The target is a DUF7793 domain-containing protein from the bacterium Thalassotalea, and the sequence used here may be just one domain of it. The binding site is a mostly helical surface that mixes polar and charged side chains with a few hydrophobic ones.

Target sequence: MIQNQHGCVHIECQGNIIIATLTGAFNDLGANTYAQGVEKVVESFHENKYAILVDNTKLEGGTPEAYQIVEQHNQWLNSTSLVAKAFVVRSEVTTNLIKSLSPSVNQQTTKSFNEKSEAMKWLQTLLK

The binder is a 121-residue nanobody, starting as: QVQLVESGGRLVQTGGSLRLSCAASGDTLNNYLIGWFRQAPGKEREFVAAIRWFLGLTYYADSVAGRFTISRDNAKNTVALQMNSLKPEDTAIYYCAAIRGTAGRRNADYWGQGTQVTVSS

Backbone model:
Amino acid sequence: MIQNQHGCVHIECQGNIIIATLTGAFNDLGANTYAQGVEKVVESFHENKYAILVDNTKLEGGTPEAYQIVEQHNQWLNSTSLVAKAFVVRSEVTTNLIKSLSPSVNQQTTKSFNEKSEAMKWLQTLLK
Amino acid sequence: QVQLVESGGRLVQTGGSLRLSCAASGDTLNNYLIGWFRQAPGKEREFVAAIRWFLGLTYYADSVAGRFTISRDNAKNTVALQMNSLKPEDTAIYYCAAIRGTAGRRNADYWGQGTQVTVSS
């Protein structure tokens, strides 16, 4: 049985900052698209320091299987040259849920923001 | 504590095909890239291909892209490298490797013993 992907992922870069925008509710296929997309960009940076901005303002949640994929993704990130991750959210509830369902985030330098521009400034400062 | 055992290396003709296998045992593979490096005589060991065990995402060196395919079998805890359109420059000892982090590293956390692949003219 072939299942459709749920959740939309847009990935772009500004220098060594990966900007991922997550929209909707995610199943395992959607989470896999997110994880693979980010990991491919990280590989293209080789061993250079980088940062991630995750725009969760339109994130509506995910299945348990999606969060398992996100946890494995975060375990992998913790073995790379990630300097910091910024979460752009409408509510801290979203960030707290992500940290609860992916404990490996707690090993990362993270901060939540209501505005993307403030998140970008923070990441740019840490990459210098 | 990951142990890796390669098999399948042999002599083949240019243009031929060969399938290598790597049996993995020990700790969970979920956090690893499992893959292959090779070392030709007089050269440094180079990355060939890897698979992100949990996600299934694959990585290939430019020199083998389109000719080699890496795959995994979760039930058998094995990784296979299907090598097609073989060239004399593919002659090398092929090592299975387990890597935490990015695939492009020269060093792995665990190595197999290697299997010889020889491609004749």
């Amino acid at each position: 049985m072939i299942q459709n992907q749920h959740g939309c992922v847009h990935i772009e870069c500004q220098g060594n900052i990966i900007i991922a925008t997550l929209t909707g509710a995610f199943n395992d296929l959607g989470a896999n698209t997110y994880a693979q997309g980010v990991e491919k960009v990280v590989e293209s940076f080789h061993e250079n320091k980088y940062a991630i901005l995750v725009d969760n303002t339109k994130l509506e949640g995910g299945t348990p299987e999606a969060y398992q994929i996100v946890e494995q993704h975060n375990q992998w990130l913790n073995s790379t040259s990630l300097v910091a991750k910024a979460f752009v959210v409408r509510s801290e509830v979203t960030t707290n849920l992500i940290k609860s369902l992916s404990p490996s985030v707690n090993q990362q330098t993270t901060k939540s923001f209501n505005e993307k521009s403030e998140a970008m400034k923070w990441l740019q400062t840490l990459l210098k | 504590q990951v142990q890796l055992v390669e098999s399948g290396g042999r002599l083949v003709q240019t243009g031929g095909s060969l399938r290598l296998s790597c049996a993995a045992s020990g700790d969970t593979l979920n956090n690893y890239l499992i893959g292959w490096f090779r070392q030709a005589p007089g050269k440094e060991r180079e990355f060939v291909a890897a698979i992100r065990w949990f996600l299934g995402l694959t990585y290939y060196a430019d020199s083998v892209a389109g000719r080699f395919t890496i795959s995994r079998d979760n039930a058998k805890n094995t990784v296979a490298l299907q090598m097609n359109s073989l060239k004399p420059e593919d002659t090398a000892i092929y090592y299975c490797a387990a890597i935490r982090g990015t695939a492009g590293r020269r060093n792995a956390d665990y190595w197999g013993q290697g299997t010889q692949v020889t491609v004749s003219s």

Residues are numbered sequentially along each chain, without an antibody numbering scheme. At the outset, the binder's CDR2 loop lies across the target's Ala35, Gln36, Glu39, Lys40, Ile69 and Gln72. CDR3 meets target Glu43 and Trp76, and CDR1 reaches target Gln75. All structures and binding effects here are model predictions, so experiments might tell a different story.

## Design 1: N31T

N31T in the binder is expected to leave affinity for the target about the same. In CDR1, Asn31 hydrogen-bonds to target Gln75. Threonine loses that bond but rests against both Gln75 and Trp76.

Elsewhere, binder Tyr59 gains a hydrogen bond to target Glu39, binder Arg52 packs against Glu39 but loses its bond to the target's Gln72 backbone, and binder Arg100 settles against target Ser79. Gains and losses may cancel, and the starting design stays.

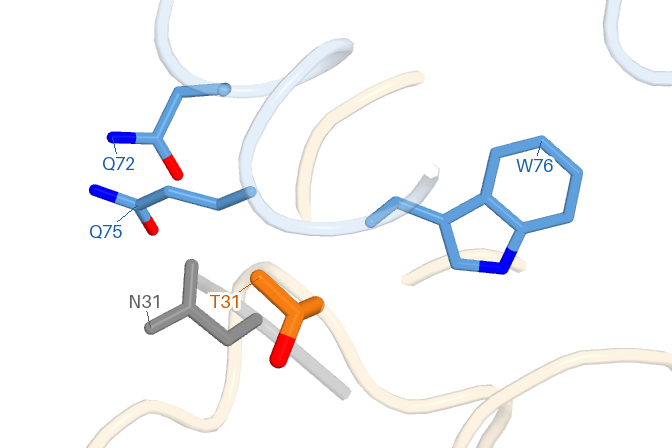
N31T beside target Gln72, Gln75 and Trp76, with the old side chain gray, the new one orange and target residues blue. Each close-up shows one of several predicted models, with close polar atoms joined by dashes; the description keeps to bonds found in a majority of the models.

## Design 2: T102P

The T102P variant is predicted to bind far less tightly than the starting design. Binder Thr102, in CDR3, packs against target Glu43 and Trp76, and its neighbors on both sides make backbone hydrogen bonds to those residues. Proline restricts the backbone and may disrupt this arrangement, though no reliable bound structure emerges to confirm it.

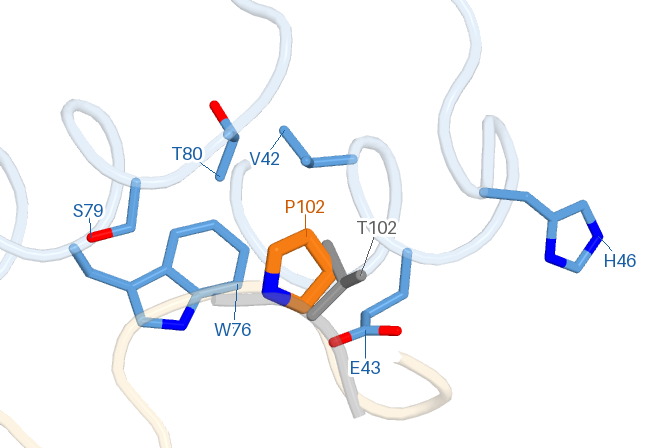
T102P with target residues including Glu43, His46 and Trp76.

## Design 3: R52Y+L55F+G101L

With R52Y+L55F+G101L, modelled binding deteriorates sharply, and the binder has no convincing placement. In CDR2, Arg52 loses the charge behind its salt bridge to target Glu39, and Leu55 grows larger beside target Ala35. In CDR3, Gly101 gains a side chain right where its backbone bonds to target Trp76. Lost charge or crowding could be responsible, but the swaps cannot be judged separately.

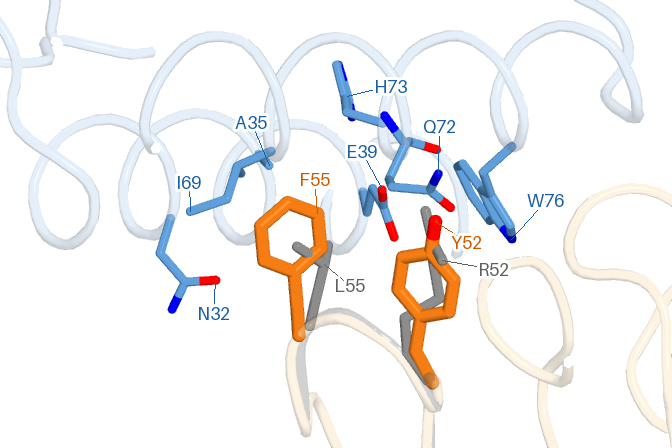
L55F and R52Y laid onto the earlier design's pose, near target Ala35, Glu39, Ile69 and Trp76.

## Design 4: F54Y+G101Y

F54Y+G101Y is expected to lower affinity greatly, leaving the binding geometry uncertain. The first swap adds a hydroxyl to the CDR2 ring that lies against target Ile69 and Gln72. The second puts a large ring on binder Gly101. Glycine allows close approaches and unusual backbone angles, so losing it beside target Trp76 is a plausible cause.

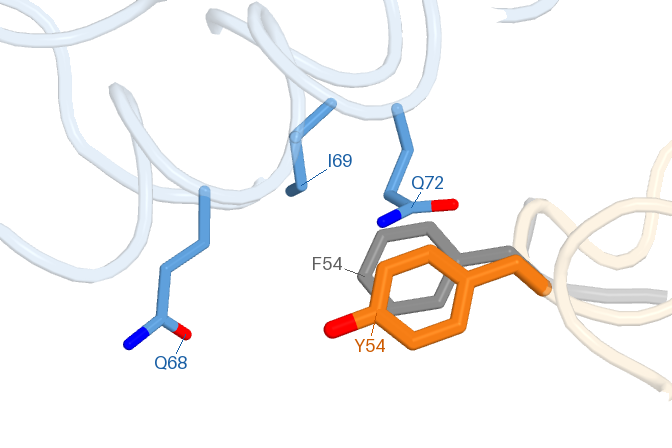
F54Y laid onto the earlier design's pose, beside target Gln68, Ile69 and Gln72.

## Design 5: R100E+A103P

The R100E+A103P variant is predicted to bind much more weakly, with no dependable model of the complex. Binder Arg100 only grazes target Ser79, but reversing its charge adds acid near an already acidic patch. Binder Ala103 hydrogen-bonds to target Glu43 through its backbone, and proline has no backbone NH to donate. Either change could hurt, and the starting design remains the best so far.

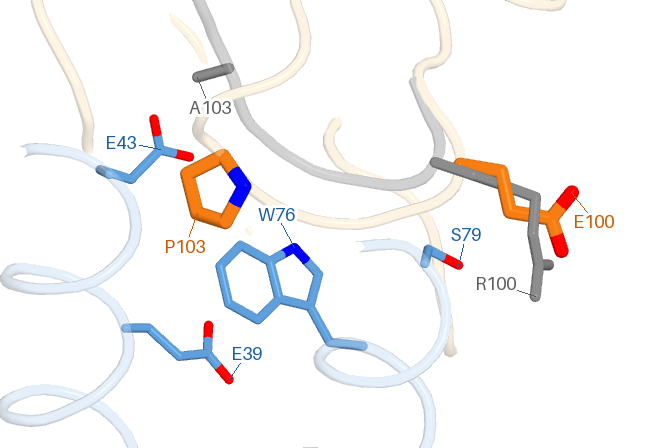
A103P and R100E laid onto the earlier design's pose, with target Glu39, Glu43, Trp76 and Ser79.

## Design 6: L33Y+L55F+L57G

With L33Y+L55F+L57G, predicted binding improves. In CDR1, Leu33 hardly reaches target Glu43 and Trp76, whereas tyrosine packs against both and hydrogen-bonds to Glu43. Binder Leu55 touches target Ala35 and makes a backbone bond to Gln36. Phenylalanine lacks that bond but spreads across target Asn32, Ala35, Gln36, Glu39 and Ile69.

Binder Gly57 gives up leucine's contact with target Gln36 and Lys40, and binder Arg52 loses its bond to the target's Gln72 backbone. The new rings probably outweigh these losses, though this design cannot divide the credit. All three swaps carry forward.

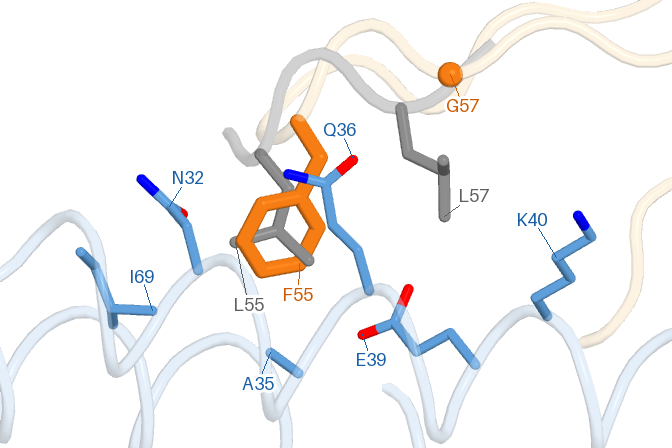
L55F and L57G among target Asn32, Ala35, Gln36, Glu39, Lys40 and Ile69.

## Design 7: F55L

F55L is expected to lower affinity steeply relative to Design 6. Leucine regains the backbone bond to target Gln36 but packs against that residue alone, and a new contact between binder Arg100 and target Ser79 does not compensate. This single reversal shows that phenylalanine matters here, probably because its broad ring bridges the target's Ala35 region and Ile69.

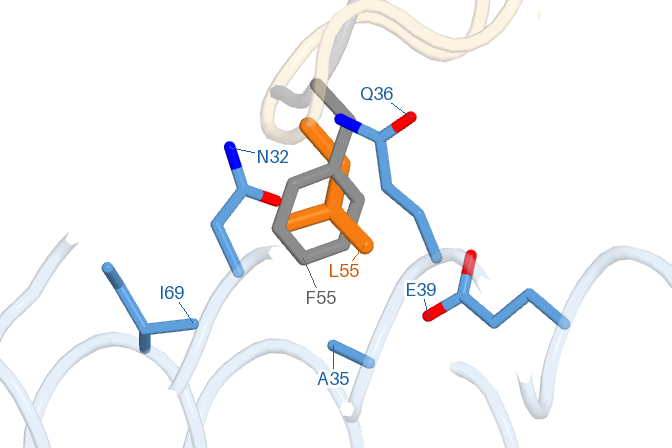
F55L beside target Asn32, Ala35, Gln36, Glu39 and Ile69.

## Design 8: N31E+Y33H+F55Y

The N31E+Y33H+F55Y variant is computed to bind far less tightly than the best design so far, and its position on the target is unresolved. On the binder, Glu31 replaces an amide that bonds to target Gln75, and His33 has less reach toward target Glu43 than tyrosine. Tyr55 brings a hydroxyl to the partly hydrophobic patch around target Ala35 and Ile69. Any of these could contribute.

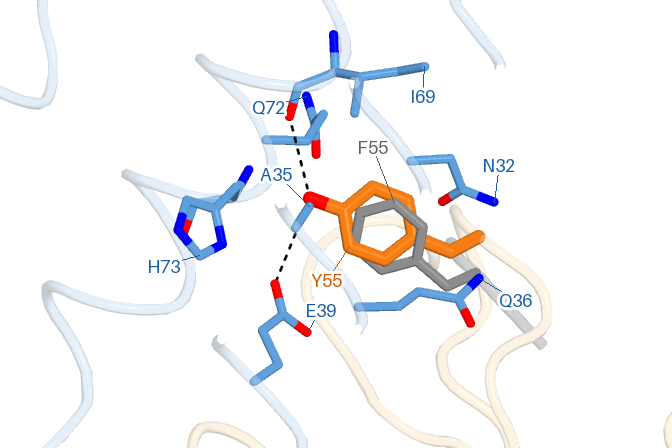
F55Y with target residues including Ala35, Glu39, Ile69 and His73.

## Design 9: G57L

With G57L, modelled binding improves over Design 6. Glycine makes no lasting contact, while the restored leucine lies against target Gln36 and Lys40, whose polar tips sit on hydrocarbon stems that suit a nonpolar partner. Binder Thr102 also gains a hydrogen bond to target Glu47.

Design 6 therefore seems to have advanced despite its glycine. The best design so far is now the starting sequence with L33Y+L55F.

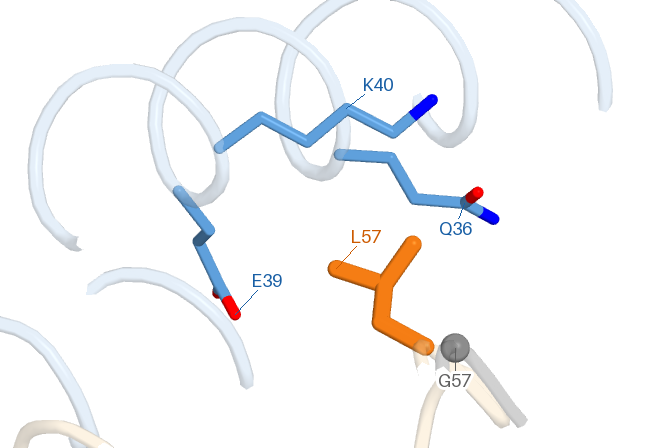
G57L beside target Gln36, Glu39 and Lys40.

## Design 10: F54N+L57I+T102D

F54N+L57I+T102D is expected to weaken binding severely, and no trustworthy pose is found. Binder Asn54 removes the ring against target Ile69 and Gln72, and Ile57 changes the shape presented to target Gln36 and Lys40. Binder Asp102 places a negative charge where threonine meets target Glu43 and Glu47. Repulsion is a reasonable suspect, but it is not tested alone.

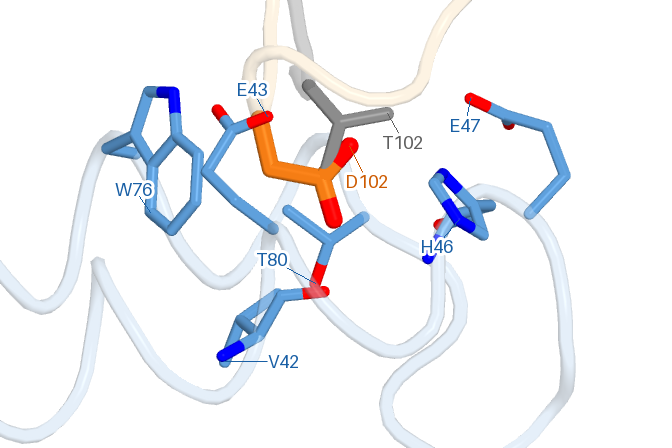
T102D laid onto the earlier design's pose, near target Glu43, His46, Glu47 and Trp76.

## Design 11: N31T

The N31T variant of Design 9 is predicted to bind less tightly than its parent. Threonine again forfeits the hydrogen bond to target Gln75, keeping only packing against it. This time it gains no contact with target Trp76, and the extra contacts of Design 1 do not appear. That may explain why a swap that is neutral in one background is costly in another.

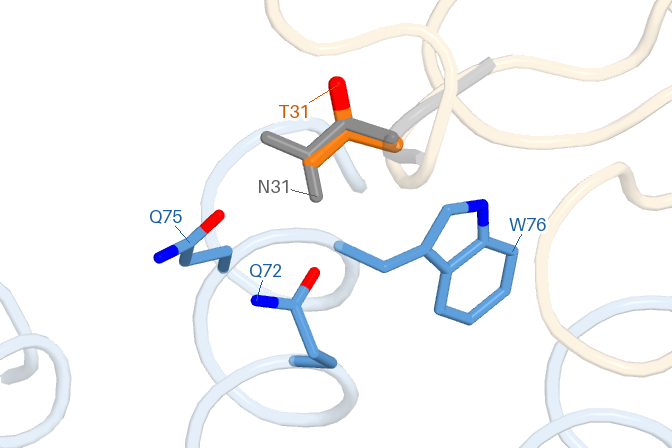
N31T beside target Gln72, Gln75 and Trp76.

## Design 12: F55V+L57Y

With F55V+L57Y, predicted binding falls far below the best design so far, without a credible bound arrangement. Valine at binder position 55 is probably too short to span target Ala35 and Ile69, consistent with the leucine result. Binder Tyr57 may also crowd target Gln36 and Lys40, but its own effect is unknown.

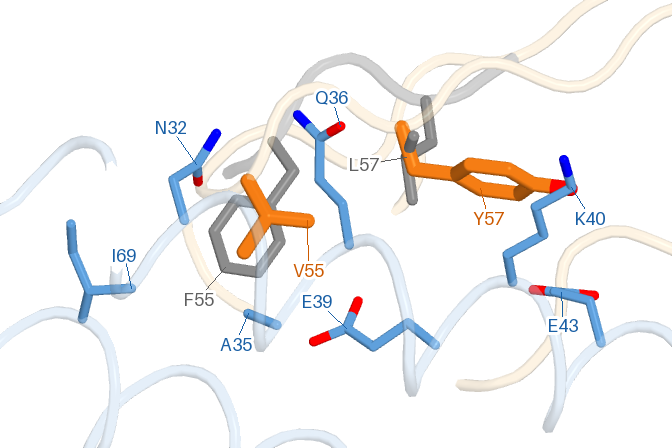
F55V and L57Y with target residues including Ala35, Gln36, Lys40 and Ile69.

## Design 13: F54Y+Y59Q

F54Y+Y59Q is expected to raise affinity over Design 9. Binder Tyr54 stays against target Gln72 but leaves Ile69, and binder Gln59 packs against target Glu43 as tyrosine did. Binder Thr102 loses its bond to target Glu47. These contacts do not explain the gain, and neither swap can claim it alone.

Both carry forward. Since Tyr54 is acceptable here, G101Y looks the likelier problem in Design 4, although the backgrounds differ.

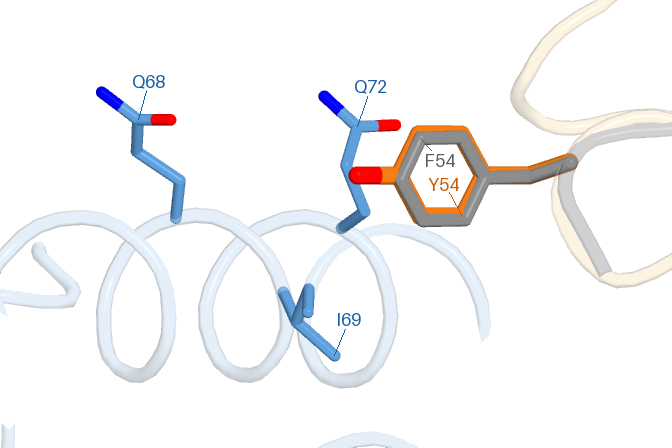
F54Y beside target Gln68, Ile69 and Gln72.

## Design 14: Y33L+F55L

The Y33L+F55L variant is predicted to bind much less tightly than Design 13, and cannot be placed with confidence. It removes the binder tyrosine that engages target Glu43 and Trp76, along with the phenylalanine now covering target Ala35, Gln36, Glu39, Ile69 and His73. The rings appear important as a pair, but F55L is already very costly alone, so Tyr33's share remains open.

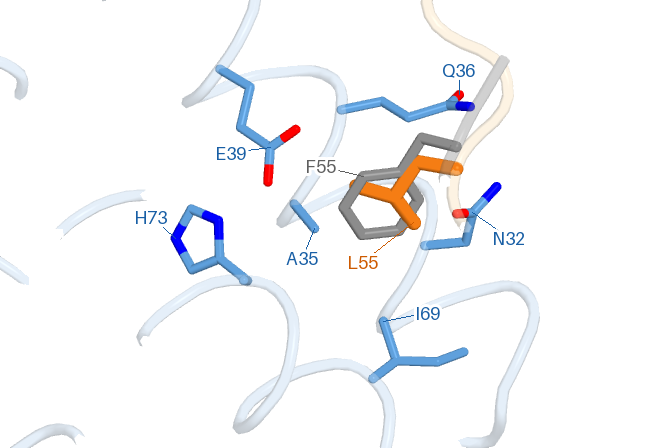
F55L with target residues including Ala35, Glu39, Ile69 and His73.

## Design 15: R52Q+T102I+R105K

With R52Q+T102I+R105K, computed binding deteriorates greatly, and the nanobody adopts a different pose. Binder Arg52 pairs with target Glu39 and packs against Trp76, whereas glutamine only brushes target His6, outside the original site. Binder Ile102 and Lys105 hold no stable contacts, where threonine met target Glu43 and Trp76 and arginine met Glu47. Losing the salt bridge may unseat the binder, though the other swaps could contribute.

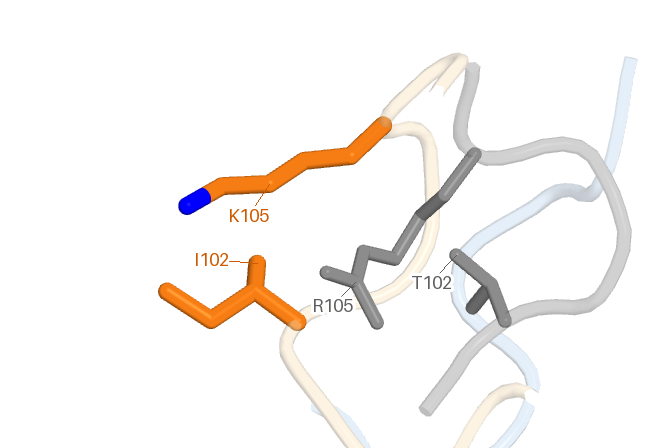
T102I and R105K with the old binder laid onto the new pose, where no target residue is close enough to be drawn.

## Design 16: R52H+L57F+G101P

R52H+L57F+G101P is expected to reduce affinity drastically, and yields no clear binding mode. At binder position 52, histidine is shorter than arginine and mostly uncharged, making it a poor partner for target Glu39. Binder Phe57 adds bulk beside target Gln36 and Lys40, and Pro101 stiffens the backbone that bonds to target Trp76. Their separate effects are unknown.

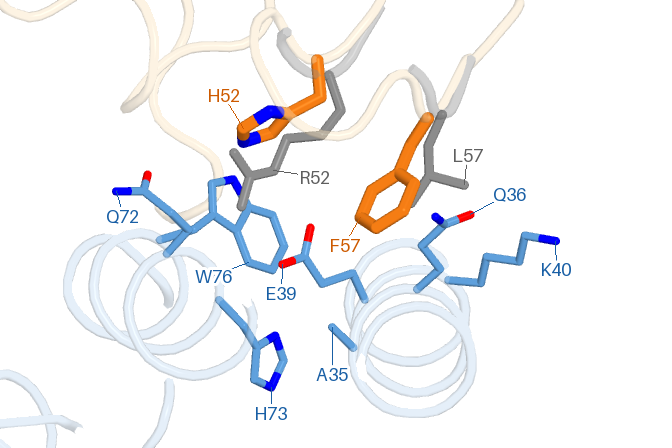
L57F and R52H laid onto the earlier design's pose, near target Gln36, Glu39, Lys40 and Trp76.

## What this target wants

The best design overall is Design 13, which differs from the start by L33Y+F54Y+L55F+Y59Q. It is predicted to bind far better than the starting nanobody, with a confidently modelled interface.

Final sequence: QVQLVESGGRLVQTGGSLRLSCAASGDTLNNYYIGWFRQAPGKEREFVAAIRWYFGLTQYADSVAGRFTISRDNAKNTVALQMNSLKPEDTAIYYCAAIRGTAGRRNADYWGQGTQVTVSS

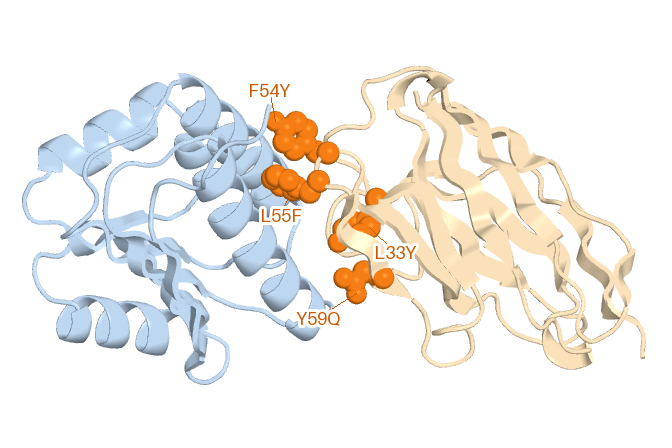
The whole final complex, with the target pale blue, the binder pale orange and side chains that differ from the start as orange spheres.

The predictions favor broad, nonpolar coverage from the binder's CDR2. The clearest evidence supports Phe55 across target Ala35 and Ile69, and Leu57 against target Gln36 and Lys40. In CDR1, the amide of Asn31 is preferred for bonding to target Gln75 in the improved background. Binder Tyr33 suits target Glu43 and Trp76 with its hydroxyl and ring, though it is never tested alone, and Tyr54 and Gln59 are supported only as a pair.

The predictions also favor keeping the binder's positive Arg52 opposite target Glu39, and the small Gly101, Thr102 and Ala103 close against target Glu43 and Trp76. Apart from T102P, that evidence comes from combined swaps. They argue against shrinking binder position 55, stripping the side chain from 57 or putting proline in this stretch of CDR3, and more tentatively against bulk at 101 or negative charge facing the target's glutamates.